# Designing a nanobody against a Planctomycetota RNA-binding protein

The target is an RNA-binding protein from unclassified Planctomycetota, or possibly one domain of it: MVADGMPRSISTLRDAVASFMEISGLSRQSLQDQVSRVWCELVGEDTAKNTRVSRTIRRGVLRVEVNSPTLLAELDGFRKADILHGLQERIKRKHIEGIRFKLGTGF

The starting nanobody, numbered sequentially along its chain: QVQLQESGGGLVQAGGSLRLSCAKSGRTSSMSSTGWFRQAPGKEREFVAAIHETFGTKNYADSVKGRFTILRDKGMNTAYLQMNSLEPEDTAVYYCAATKPITLLTPPSPFWGQGTQVTVSS

All structures and outcomes here are computed predictions, untested by experiment.

## CDR3 near target L42

The first round makes the binder change P108I, and predicted affinity falls. Proline rests against target L42 and V43. Isoleucine lies against target D82 and I83 instead, while its backbone hydrogen bonds to target R79 and the backbone of L42. Elsewhere, binder F47 loses touch with target A73. The new contacts apparently do not repay the rearrangement, and the starting design remains the incumbent, the best so far.

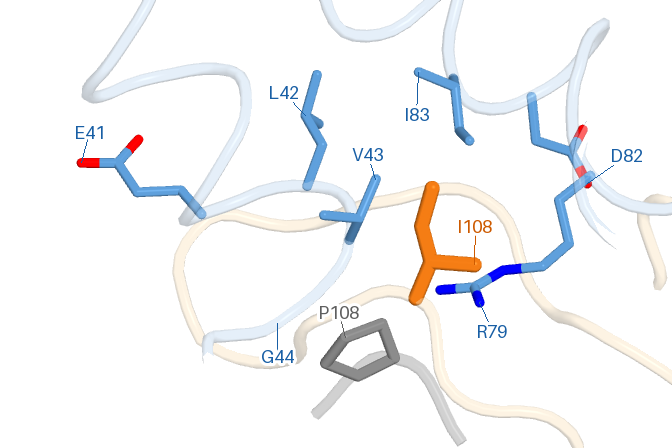
P108I, with the old side chain gray, the new one orange and target residues blue, including L42, V43, R79, D82 and I83. Throughout, dashed lines are the polar contacts of just the one model drawn; the description keeps to bonds found in a majority of the models.

## CDR1 beside target F78

The next change, S33T, is predicted to boost binding and is carried forward. Both side chains pack against target F78, and binder P108 loses contact with target V43. Threonine keeps the hydroxyl and adds a methyl group, which may fit the aromatic ring more snugly or steady the loop.

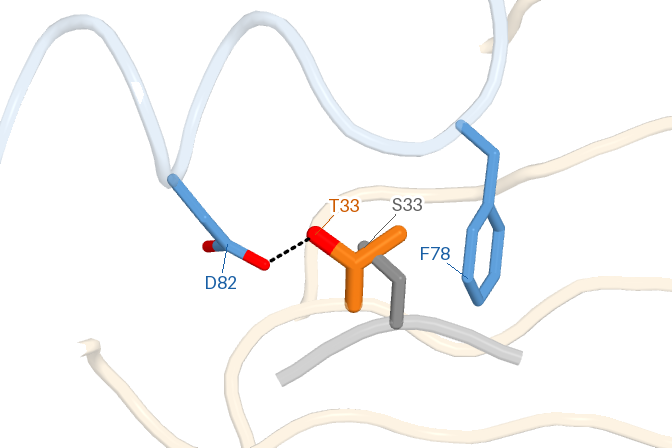
S33T beside target F78 and D82.

With T34P, predicted affinity falls sharply. The original threonine only grazes target F78, yet the proline variant cannot be placed on the target with confidence. Proline restricts the backbone and removes an amide hydrogen, so it may distort the end of CDR1. T34 stays.

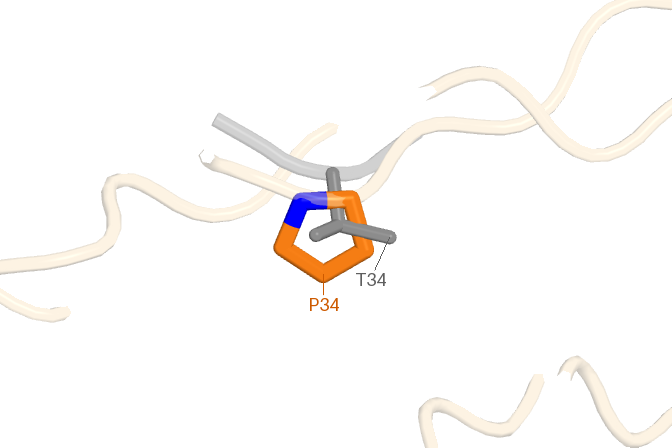
T34P laid onto the earlier design's pose, with no target residue near enough to draw.

## CDR3 around target R79

T99L comes out ahead in the prediction and joins S33T in the incumbent. Threonine touches target F78 and, at this stage, hydrogen bonds to target D82. Leucine gives up that bond but lies against both F78 and R79. Binder E44 also loses its hydrogen bond to target T70. Fuller nonpolar packing seems to outweigh these polar losses.

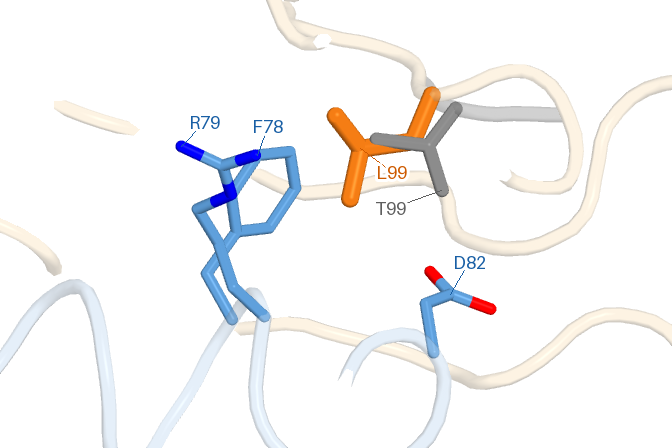
T99L with target F78, R79 and D82.

P108I returns on this new background and leaves predicted affinity about the same. Proline here contacts target L42 and V43 and already has the backbone bond to R79. Isoleucine keeps that bond, again bonds backbone to backbone with L42, and packs against D82 and I83. Binder L99 gains contact with target D82, while binder L104 loses target R90. The gains and losses may cancel, and P108 is retained.

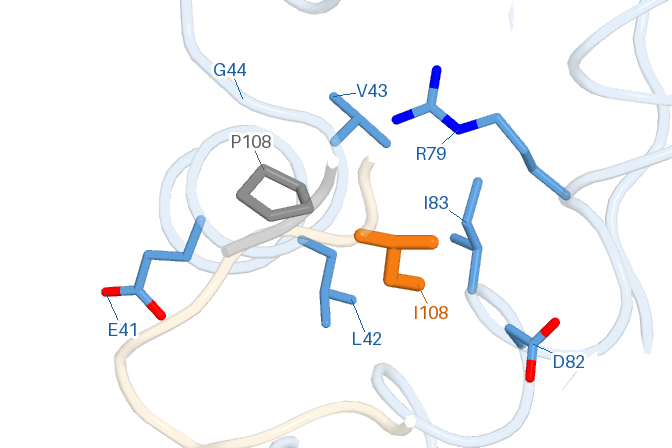
P108I among target L42, V43, R79, D82 and I83.

## The CDR1 and CDR3 loops

Predicted affinity rises with M31I, which enters the incumbent. Neither methionine nor isoleucine makes lasting contact with the target from this CDR1 position, so the contacts do not explain the gain. An effect on loop shape is one possibility.

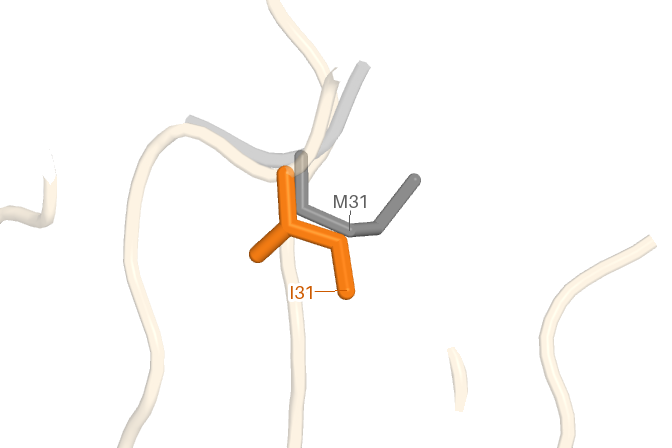
M31I, with no target residue close enough to be shown.

In CDR3, P110Q is predicted to diminish binding and is dropped. Proline sits against target F78, whereas glutamine only brushes E74, F78 and R79. A compact nonpolar ring probably suits this aromatic surface better than a flexible polar chain does.

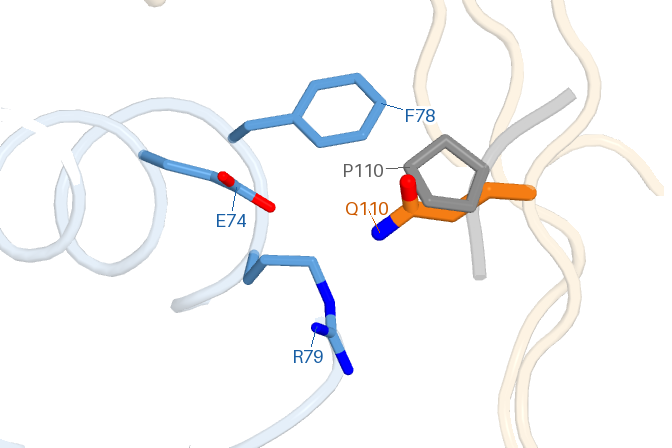
P110Q near target E74, F78 and R79.

The CDR1 change S32G comes out far behind in the prediction. Serine hydrogen bonds to target D82, while glycine has no persistent contact. Removing a hydroxyl partner for the carboxylate is the likely cost, perhaps compounded by a looser backbone. S32 stays.

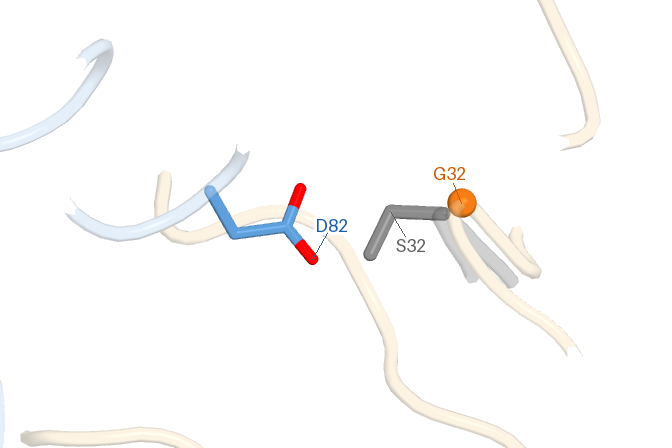
S32G beside target D82.

L99A makes predicted affinity fall steeply, so leucine is kept. Alanine still touches target F78 but no longer reaches R79. Its methyl group probably leaves empty much of the space that leucine fills.

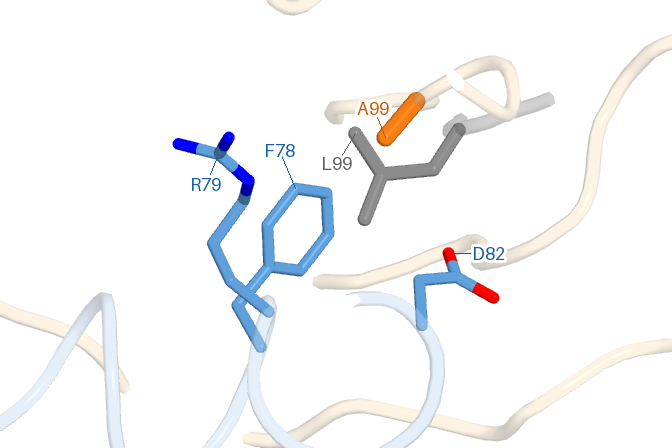
L99A with target F78, R79 and D82.

After P110A, the design comes out behind the incumbent in the prediction. Proline's contact with target F78 disappears, and binder E44 no longer rests on target T70. Since alanine and glutamine both trail proline, polarity alone cannot be the explanation. The ring's shape or its restraint on the backbone probably matters.

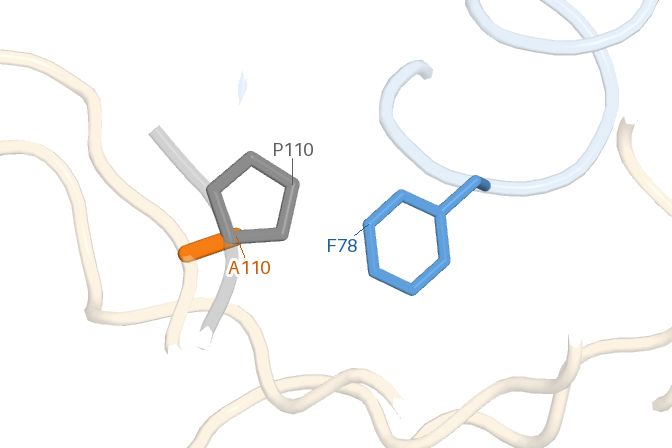
P110A next to target F78.

## The surface around target F78 and D82

G35R, at the end of CDR1, is predicted to diminish binding greatly. Glycine lies just within reach of target F78, and with arginine no reliable binding arrangement emerges. A long, charged side chain may crowd the space that F78 occupies. G35 is retained.

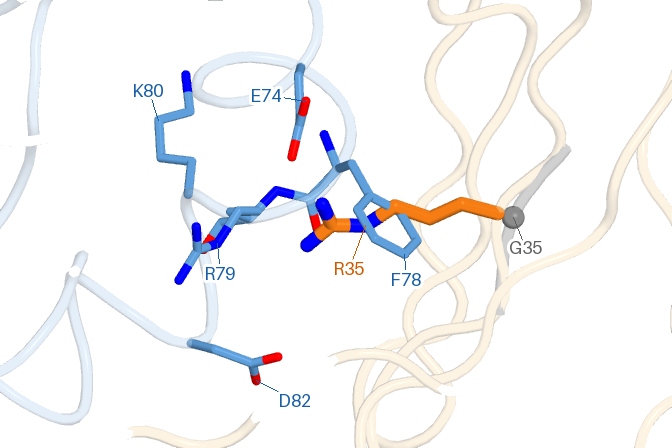
G35R laid onto the earlier design's pose, with target E74, F78, R79, K80 and D82.

S32T comes out about level in the prediction. Threonine preserves the hydrogen bond to target D82 and adds packing against it, while the backbone of binder I102 gains a hydrogen bond to target R90. The shared hydroxyl appears to be what counts, as the extra contacts bring no clear benefit. The incumbent keeps serine.

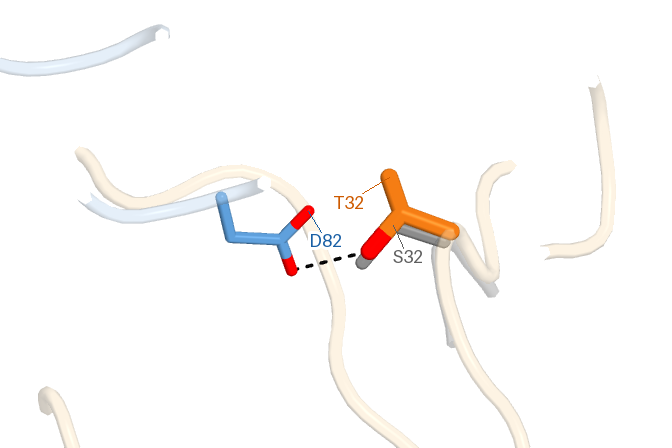
S32T beside target D82.

With G35F, predicted affinity falls a long way. Where glycine lightly touches target F78, phenylalanine leaves the complex without a dependable structure. An aromatic side chain fares as poorly here as a charged one, which suggests a lack of room. Glycine stays.

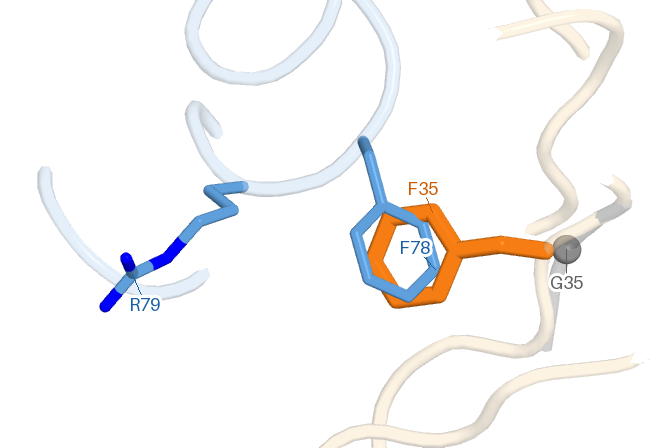
G35F laid onto the earlier design's pose, with target F78 and R79.

L99N comes out behind in the prediction and is set aside. Asparagine touches target F78 and hydrogen bonds to D82, much as threonine does at this position, but lacks leucine's contact with R79. Nonpolar packing again seems worth more here than a bond to D82.

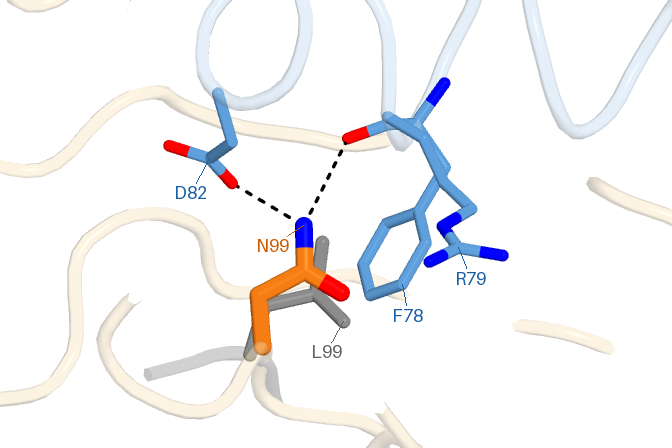
L99N with target F78, R79 and D82.

The change S32Q is predicted to diminish binding severely. Glutamine lies against target D82 without making serine's hydrogen bond. Although its amide can donate such bonds, the longer chain probably puts the donor in the wrong place. Serine remains.

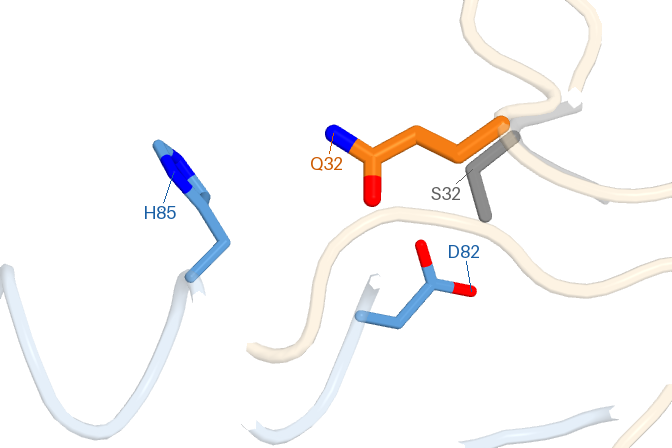
S32Q near target D82 and H85.

Predicted affinity falls with L99I, and leucine keeps its place. Both isomers pack against target F78 and R79, so their contacts do not account for the difference. Isoleucine branches closer to the backbone and may fit the same space less comfortably.

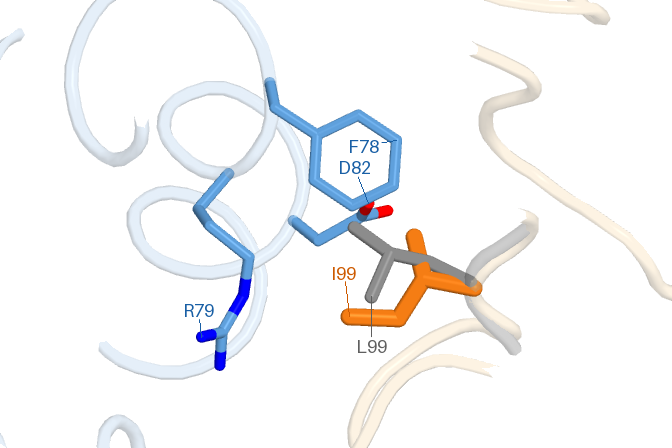
L99I with target F78, R79 and D82.

T33I comes out far behind in the prediction. In the incumbent, T33 rests on target F78 and now also hydrogen bonds to D82, whereas the isoleucine variant has no trustworthy placement. Losing the hydroxyl, adding bulk or both could be responsible, and threonine stays.

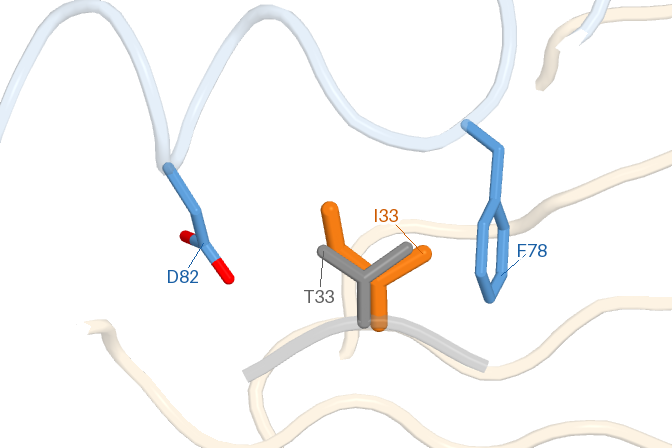
T33I beside target F78 and D82.

## The whole interface

The best design carries M31I, S33T and T99L. It comes out far ahead of the starting nanobody in the prediction, with a confidently modelled interface.

Its sequence is: QVQLQESGGGLVQAGGSLRLSCAKSGRTSSISTTGWFRQAPGKEREFVAAIHETFGTKNYADSVKGRFTILRDKGMNTAYLQMNSLEPEDTAVYYCAALKPITLLTPPSPFWGQGTQVTVSS

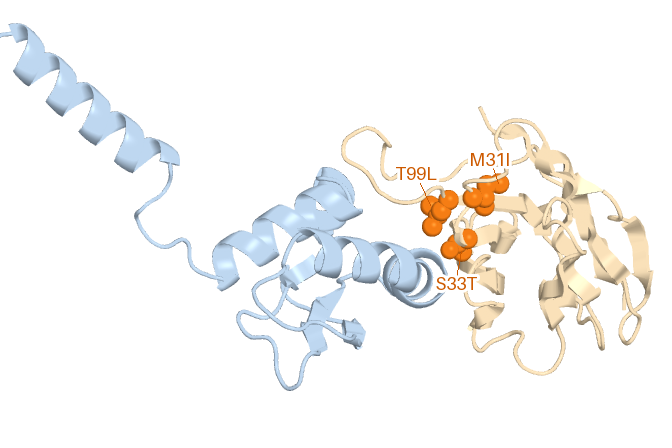
The final complex, with the target pale blue, the binder pale orange and side chains that differ from the start as orange spheres.

The predictions favor a binder that surrounds target F78 with closely fitted, mostly nonpolar groups. Binder T33, F37, F47, A50, A97, L99 and P110 all meet this ring, so the framework contributes alongside the loops. Nearby, binder I102 covers target L42, D82 and I83, and binder N59 hydrogen bonds to the backbone of target G77. Of these positions, only 33, 99 and 110 are varied here, so the roles of the others rest on modelled contacts alone.

At binder position 99, the favored residue is leucine, which spans target F78 and R79 and does better than smaller, polar or differently branched alternatives. Position 110 favors proline. Target D82 appears best served by short hydroxyl side chains in CDR1: serine or threonine at 32, and threonine at 33. Isoleucine is favored over methionine at binder position 31, despite making no stable contact.

The predictions argue against bulk at binder position 35, proline at 34 and loss of the hydroxyl at 32 or 33. Isoleucine at 108 offers no advantage despite its new contacts. On this target, a close fit around F78 and well-placed hydroxyls beside D82 seem to matter more than simply adding interactions.